The target is a bacterial DUF433 domain-containing protein.

Target sequence: MEHKRIDVNPGIMFGKPIIKGTRITVEHILRKLAGGMTADEIIKDHPHLKPEDIFAAERFAADYLAQEEIVFASGSKL

Starting nanobody, numbered sequentially along the chain: QVKLEESGGGLVQAGGSLRLSCAASGSTFSLEVMGWFRQAPGKEREFVADIALSDDSTYYADSVKGRFTIYRDNYKNTVYLQMNSLKPEDTAVYYCNAMDFRNYKTYWGQGTQVTVSS

Co-folded model of the target and the binder:
């Protein structure tokens, strides 16, 4: 599955999946959602994020749990 | 809880430099990332730069790369933004931001005005 908004960089957040162009990890977004925050509230906390980035974090987690082949924005694979 | 206090803003001519400071106080042990956003009148708040407190790795918006440098002191409580080669489009209120990845909380300073005259 292609994830155009998700990247990994060993020099950023220890290689955890991030929203491309930010230091915000997919994990951080999912933890805020799980804690009851809405997408709008998360974007207020992280103004450089867009609603599409929140959806992208959720899709990444779903594909990861489904054990799908993951291709990042850089073209590298998980 | 965490309090962030910005300082170092002011009026400067184009091509000039300023250094912003952000001092964090309170329960700062769980902060993981500190950085800067800015907001010009009538625009959305935009990312400028951040620094990871674990390894001092930095990240910059494309519009400021090569002109701005983010760094911190040895004690992890103060973050600096060195702004060189300032342009009128850098005029904004600059906000310090801190992220707690243990509690998943975000903290903001009250902002400091930077005005760059042509």
């Amino acid at each position: 599955m292609e994830h155009k908004r998700i990247d990994v960089n060993p020099g950023i957040m220890f290689g955890k999946p991030i929203i491309k162009g930010t230091r915000i990890t997919v994990e951080h977004i999912l933890r805020k959602l799980a804690g009851g925050m809405t997408a709008d509230e998360i974007i207020k906390d992280h103004p450089h994020l867009k609603p599409e980035d929140i959806f992208a974090a959720e899709r990444f987690a779903a594909d990861y749990l489904a054990q799908e082949e993951i291709v990042f924005a850089s073209g590298s694979k998980l | 809880q965490v309090k962030l206090e910005e300082s170092g803003g002011g009026l400067v001519q184009a091509g000039g430099s300023l250094r912003l400071s952000c001092a964090a106080s309170g329960s700062t042990f769980s902060l993981e990332v500190m950085g800067w956003f800015r907001q010009a009148p009538g625009k959305e708040r935009e990312f400028v730069a951040d620094i990871a407190l674990s390894d001092d790795s930095t990240y910059y918006a494309d519009s400021v790369k090569g002109r701005f440098t983010i760094y911190r002191d040895n004690y992890k409580n103060t973050v600096y933004l060195q702004m060189n080669s300032l342009k009128p489009e850098d005029t904004a209120v600059y906000y310090c931001n801190a992220m707690d990845f243990r509690n998943y909380k975000t903290y903001w300073g009250q902002g400091t005005q930077v005005t760059v005259s042509s």

Nothing here is measured in a lab: all structures and effects on binding are computed predictions.

The first mutant pairs Asp100→Ser with Phe101→Pro in the nanobody's CDR3 loop, and it is predicted to be deleterious. In the starting design, Phe101 rests against the target's Met13 and His28, while Asp100 only grazes that histidine. The mutant cannot be placed on the target with confidence, so its contacts are unknown. Proline restricts the backbone and may distort the loop, though either mutation could be responsible.

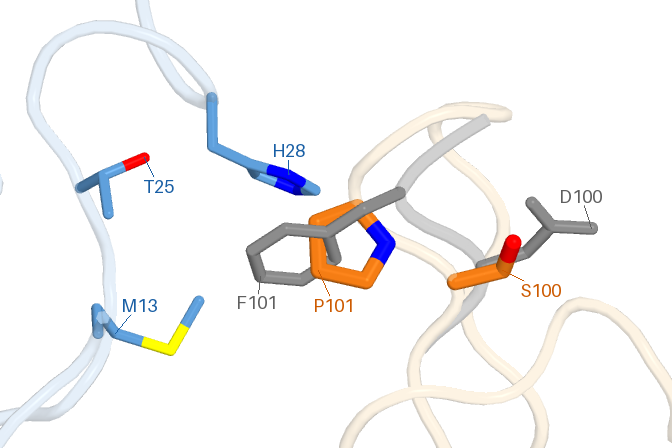
Phe101→Pro and Asp100→Ser near the target's Met13 and His28, with old side chains in gray, new ones in orange and target residues in blue. These views use one predicted model apiece and draw its polar contacts as dashes; the text follows the consensus of the predictions, so the two can differ.

With Leu31→Ile in CDR1 and Tyr59→Ile in CDR2, the modelled interaction gets much stronger. Tyr59 lies against the target's Gly21 and Thr22 and hydrogen-bonds to the Gly21 backbone. Ile59 gives up that bond and packs against the target's Ile12, Thr22 and Arg23, while the binder's Ala52 also comes to rest on Arg23. A compact hydrophobic side chain plausibly fits these target loops better. Position 31 makes no lasting contact in either form, so Ile59 is the likelier cause, although it is not tested alone. Both mutations carry forward.

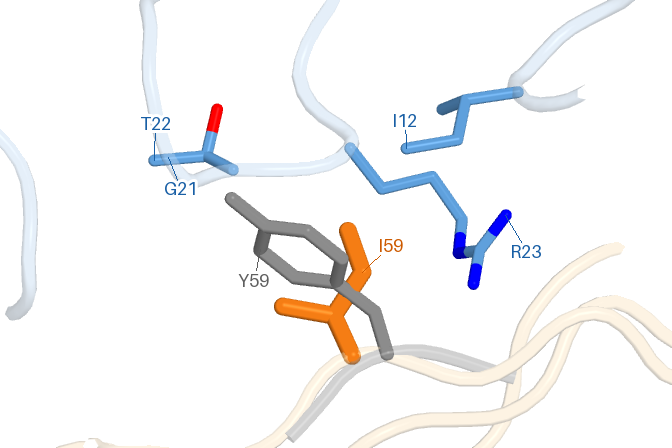
Tyr59→Ile beside the target's Ile12, Gly21, Thr22 and Arg23.

Combining Glu32→Asp in CDR1 with Ala52→Phe and the reversion Ile59→Tyr is predicted to be strongly deleterious. No reliable complex emerges. The reversion removes the isoleucine that reaches the target's Ile12, and phenylalanine may be too large for the spot where Ala52 meets the target's Arg23. Glu32 has no steady contact to lose. The best design so far is unchanged.

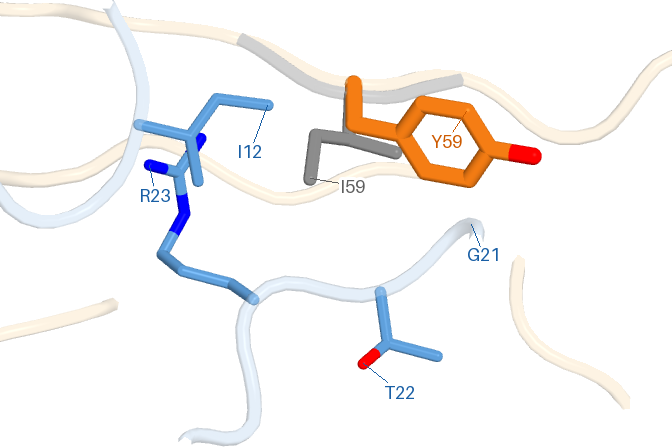
Ile59→Tyr, laid onto the earlier pose, with the target's Ile12, Gly21, Thr22 and Arg23.

Next come Val33→Gln in CDR1 and Asp55→Asn and Ser57→Asp in CDR2, and the modelled interaction gets weaker. Position 33 still leans on the target's Arg23, and position 55 still skims its Gly11. Asp57 keeps serine's backbone hydrogen bond to Arg23 and replaces the other hydrogen bond with a salt bridge and packing. That looks attractive, but the binder's Asp50 already pairs with this arginine, so a second acid may add little. Meanwhile, Ile59 loses touch with the target's Ile12.

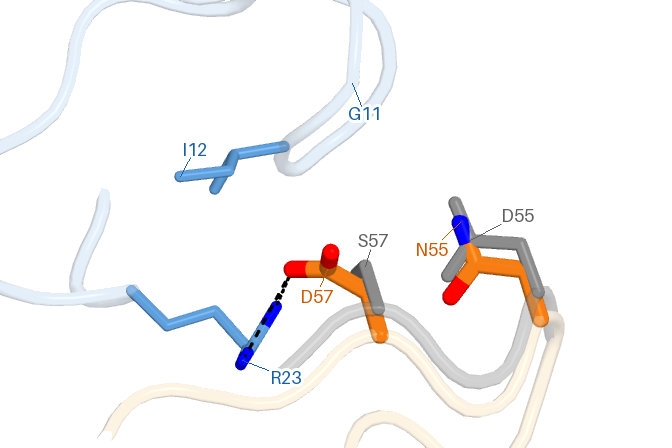
Ser57→Asp and Asp55→Asn near the target's Gly11, Ile12 and Arg23.

The CDR3 pair Phe101→Asn and Thr106→Val is predicted to be neutral. Asn101 only brushes the target's Met13 and His28, where phenylalanine packed. Val106 stays against the target's Asp45 but lacks the hydroxyl that bonded to its Lys32, and the binder's framework Arg45 leaves the target's Pro47. These contacts seem dispensable, or their loss is offset in some unseen way. The mutant is not adopted.

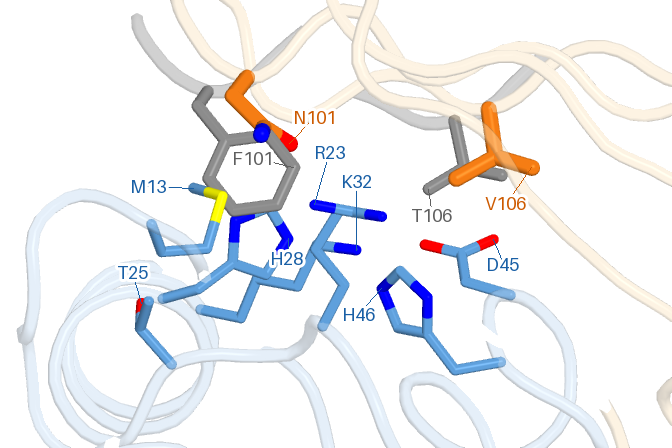
Thr106→Val and Phe101→Asn with target residues including Met13, His28, Lys32 and Asp45.

When Val33→Tyr joins the same Phe101→Asn and Thr106→Val, the modelled interaction gets stronger. Because the pair alone is neutral, the gain points to Tyr33, at least in this setting. Like valine, it packs against the target's Arg23, but its ring may offer a broader face to the flat, charged end of arginine.

Val106 remains on the target's Asp45, and Asn101 has no steady partner. The binder's Glu32 now meets the target's Met13, and its Tyr104 gains a backbone hydrogen bond with the target's Lys32. In exchange, Ala52 eases off the target's Arg23, and Met99 leaves the target's Ile24 and His46. All three mutations are kept.

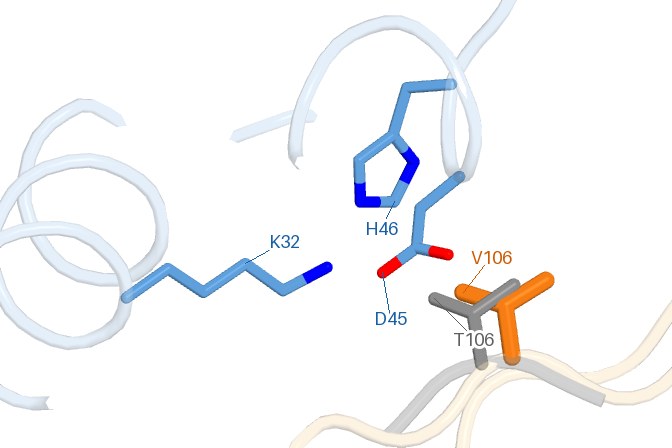
Thr106→Val beside the target's Lys32, Asp45 and His46.

Met99→Ser and Arg102→Ser, both in CDR3, leave the modelled interaction essentially unchanged. By now Met99 only grazes the target's His28, and neither Arg102 nor the two serines make a lasting contact, which may explain the tolerance. Asn101 settles onto the target's His28, while the newly gained contacts with its Met13 and Lys32, from Glu32 and the Tyr104 backbone bond, disappear. The best design so far stands.

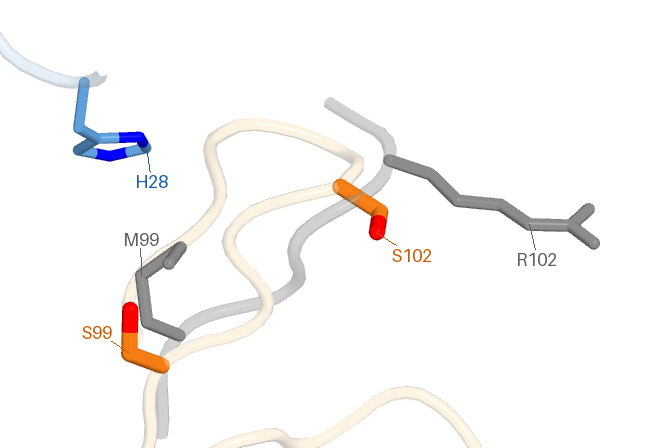
Met99→Ser and Arg102→Ser with the target's His28.

A mutant carrying Ala52→Gly, Ser57→Phe and Tyr104→Arg is predicted to be highly deleterious. It has no trustworthy placement, so only the old contacts offer clues. Ser57 hydrogen-bonds to the target's Arg23 through both backbone and side chain, and phenylalanine has no hydroxyl to offer. Tyr104 lies along a target helix at His28, Arg31 and Lys32, where an arginine would bring positive charge to an already basic patch.

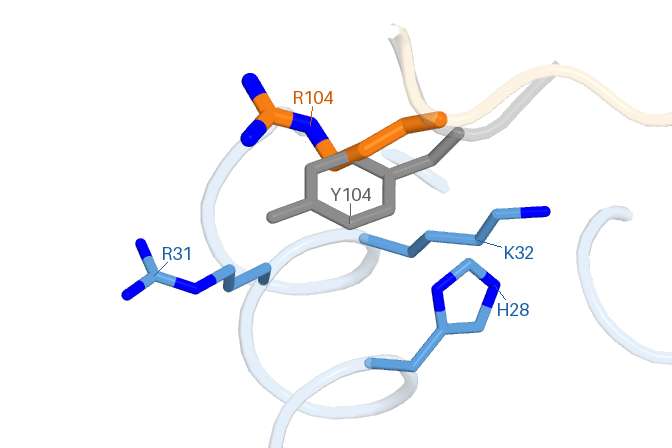
Tyr104→Arg at the target's His28, Arg31 and Lys32.

The modelled interaction also gets much weaker with Glu32→Trp, Ala52→Gln and Tyr104→Gln, and the binding geometry is again uncertain. Gln104 adds no positive charge, so if this position matters in both mutants, the shared problem is probably the missing ring against the helix. Larger residues at 32 and 52 could also crowd the target's Met13 and Arg23.

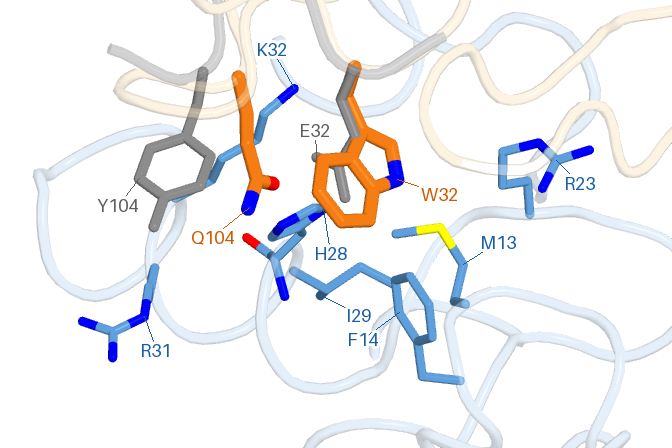
Tyr104→Gln and Glu32→Trp, laid onto the earlier pose, near the target's Met13, His28, Arg31 and Lys32.

In CDR2, Asp55→Phe together with Ile59→Gln is predicted to be strongly deleterious. Asp55 sits at the fringe of the interface, just reaching the target's Gly11 and Phe14, whereas Ile59 packs against its Ile12, Thr22 and Arg23. The new contacts cannot be assigned reliably, but a polar amide is plausibly a poor substitute for that hydrophobic packing.

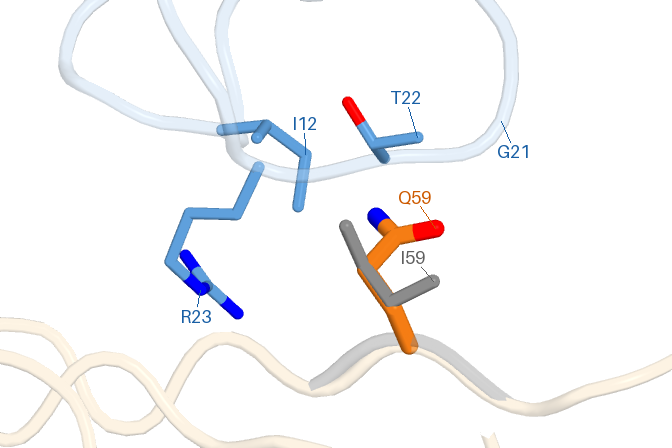
Ile59→Gln, superimposed on the earlier pose, with the target's Ile12, Thr22 and Arg23.

Tyr33→Leu, Ser57→Gly and Met99→Leu make the modelled interaction much weaker. Leu33 still touches the target's Arg23, though without a ring, and Gly57 keeps only the backbone hydrogen bond to it. Ile59 also loses the target's Ile12. Leu99 gains packing on the target's His28, which apparently cannot make up for the thinner contacts around the arginine.

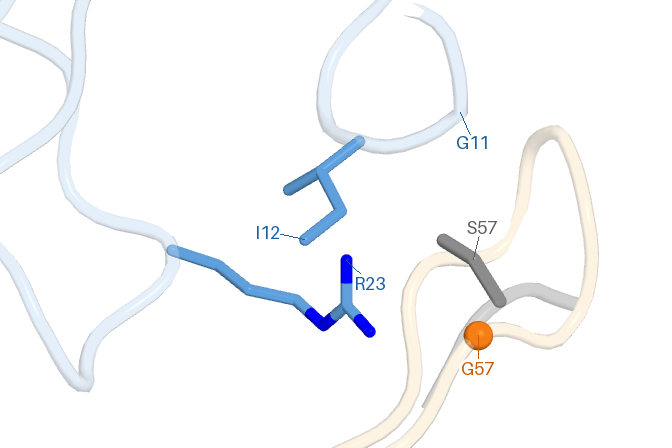
Ser57→Gly near the target's Gly11, Ile12 and Arg23.

For Tyr33→Trp, Asp55→Leu and Ile59→Pro, the predicted effect is severely deleterious. The mutant finds no convincing position on the target. Tryptophan preserves an aromatic face for the target's Arg23 but is bulkier, and leucine removes a charge at the rim. Proline replaces the well-packed Ile59 and may disturb the backbone, so this result alone cannot rule out tryptophan at 33.

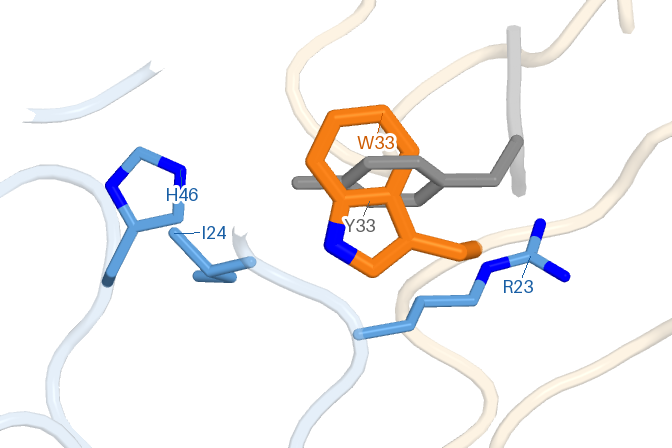
Tyr33→Trp beside the target's Arg23, Ile24 and His46.

With Glu32→Ile, Ser57→Lys and Ile59→Trp, the modelled interaction weakens sharply. There is no dependable complex to inspect, but the old contacts suggest two difficulties. Lysine puts a positive charge where serine bonded to the target's Arg23, and tryptophan may overfill the space by its Ile12 and Thr22. The effect of replacing Glu32 next to the target's Met13 cannot be separated out.

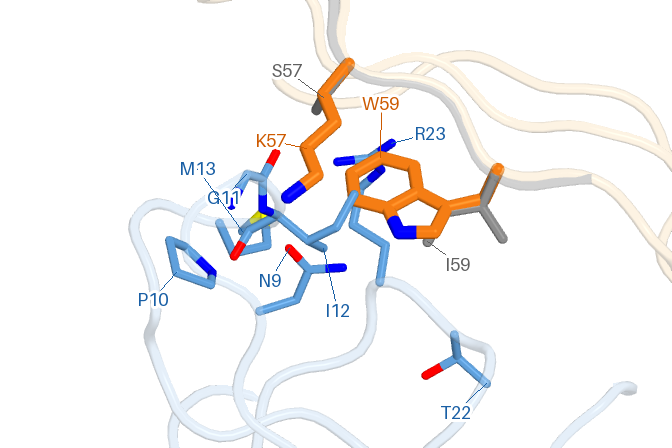
Ile59→Trp and Ser57→Lys, laid onto the earlier pose, with target residues including Ile12, Thr22 and Arg23.

The combination of Tyr33→Ile, Asp100→Ser and Val106→Ser is predicted to be deleterious. Several CDR3 contacts appear: Ser106 trades packing on the target's Asp45 for a hydrogen bond to its backbone, Met99 packs against the target's His28, and Ser100 brushes it. Asn101 reaches the target's Met13 and bonds to its Arg23 backbone. However, Ile33 meets that arginine without a ring, Ile59 loses the target's Ile12 and Thr22, and Glu32 loses its Met13. These losses seem to outweigh the new hydrogen bonds.

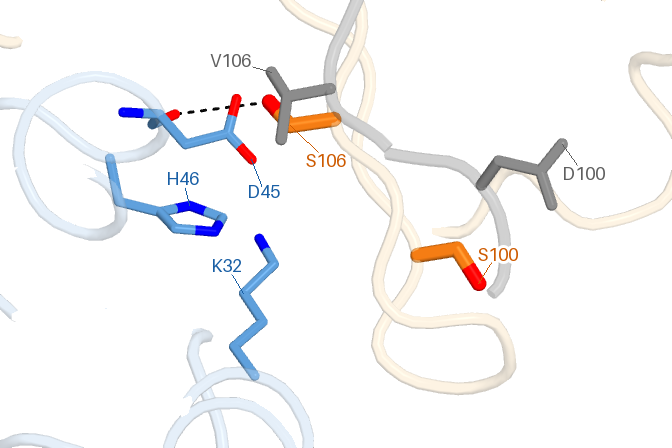
Val106→Ser and Asp100→Ser with the target's Lys32, Asp45 and His46.

Introducing Tyr33→Leu, Asp55→Tyr and Tyr104→Ser makes the modelled interaction far weaker, and no clear binding arrangement remains. The mutant removes one ring from the target's Arg23 and another from its helix at His28, Arg31 and Lys32, while adding bulk at the rim. Serine is probably too small to span that helical patch, though the three effects are entangled.

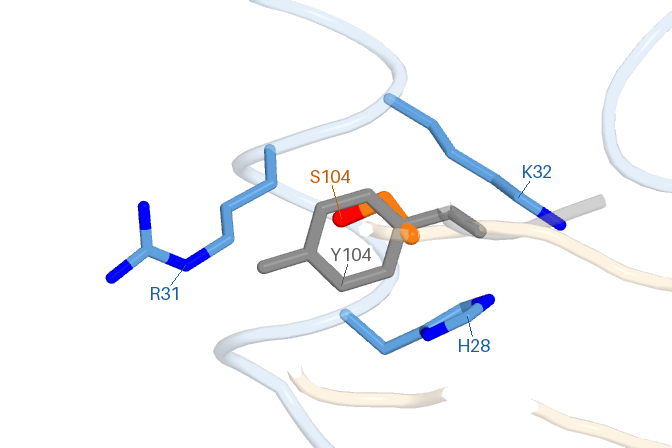
Tyr104→Ser at the target's His28, Arg31 and Lys32.

Glu32→Asp, Asp56→Gly and Met99→Ser, one in each CDR, are together predicted to be beneficial. The shorter Asp32 loses contact with the target's Met13, position 56 has no steady partner before or after, and position 99 goes from grazing the target's His28 to grazing its His46. Asn101 gains packing on the target's His28, while Tyr104 loses its backbone hydrogen bond with the target's Lys32. The contacts do not explain the gain, although glycine might help CDR2 turn more comfortably. All three mutations are kept.

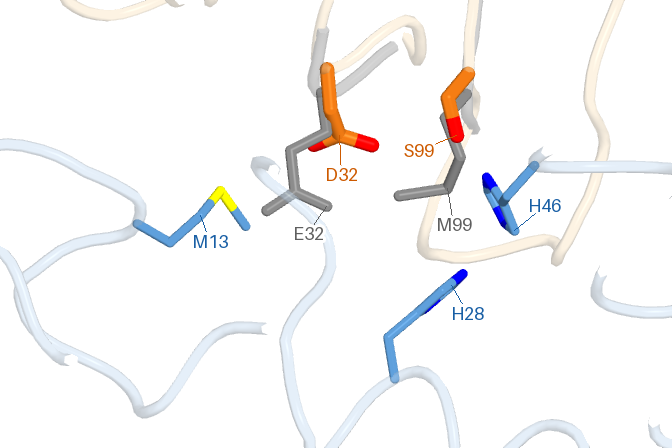
Glu32→Asp and Met99→Ser near the target's Met13, His28 and His46.

This mutant is the best design overall, with a modelled interaction much stronger than that of the starting nanobody. It carries Leu31→Ile, Glu32→Asp, Val33→Tyr, Asp56→Gly, Tyr59→Ile, Met99→Ser, Phe101→Asn and Thr106→Val.

Final sequence: QVKLEESGGGLVQAGGSLRLSCAASGSTFSIDYMGWFRQAPGKEREFVADIALSDGSTIYADSVKGRFTIYRDNYKNTVYLQMNSLKPEDTAVYYCNASDNRNYKVYWGQGTQVTVSS

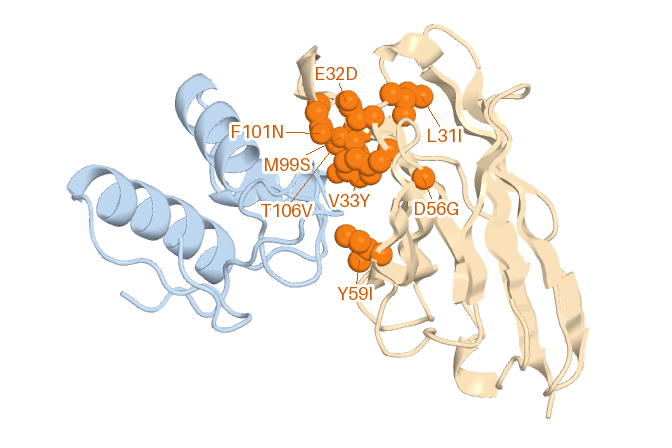
The whole final complex, with the target in pale blue, the binder in pale orange and side chains that differ from the start as orange spheres.

Above all, the predictions favor a binder that surrounds the target's Arg23, with a tyrosine ring at 33, a salt bridge from Asp50 and a small hydrogen-bonding serine at 57. Beside these, they favor a compact, hydrophobic isoleucine at 59 that reaches the target's Ile12 and Thr22. In CDR3, Tyr104 covers the target's helix at His28, Arg31 and Lys32. Positions 101 and 106 are more forgiving, with asparagine and valine sufficient against the target's His28 and Asp45. The framework aromatics Phe37, Phe47 and Trp108 cover the target's Pro47 and His48, although no mutant tests them.

The warnings come from combined mutations, so they are less certain for any one position. The predictions argue against aliphatic or amide replacements for Tyr33, bulk at 52, swapping out Ser57 or Ile59, and removing the ring at 104. Nor do they reward an extra salt bridge or hydrogen bond when it comes with a loss of packing around Ile59.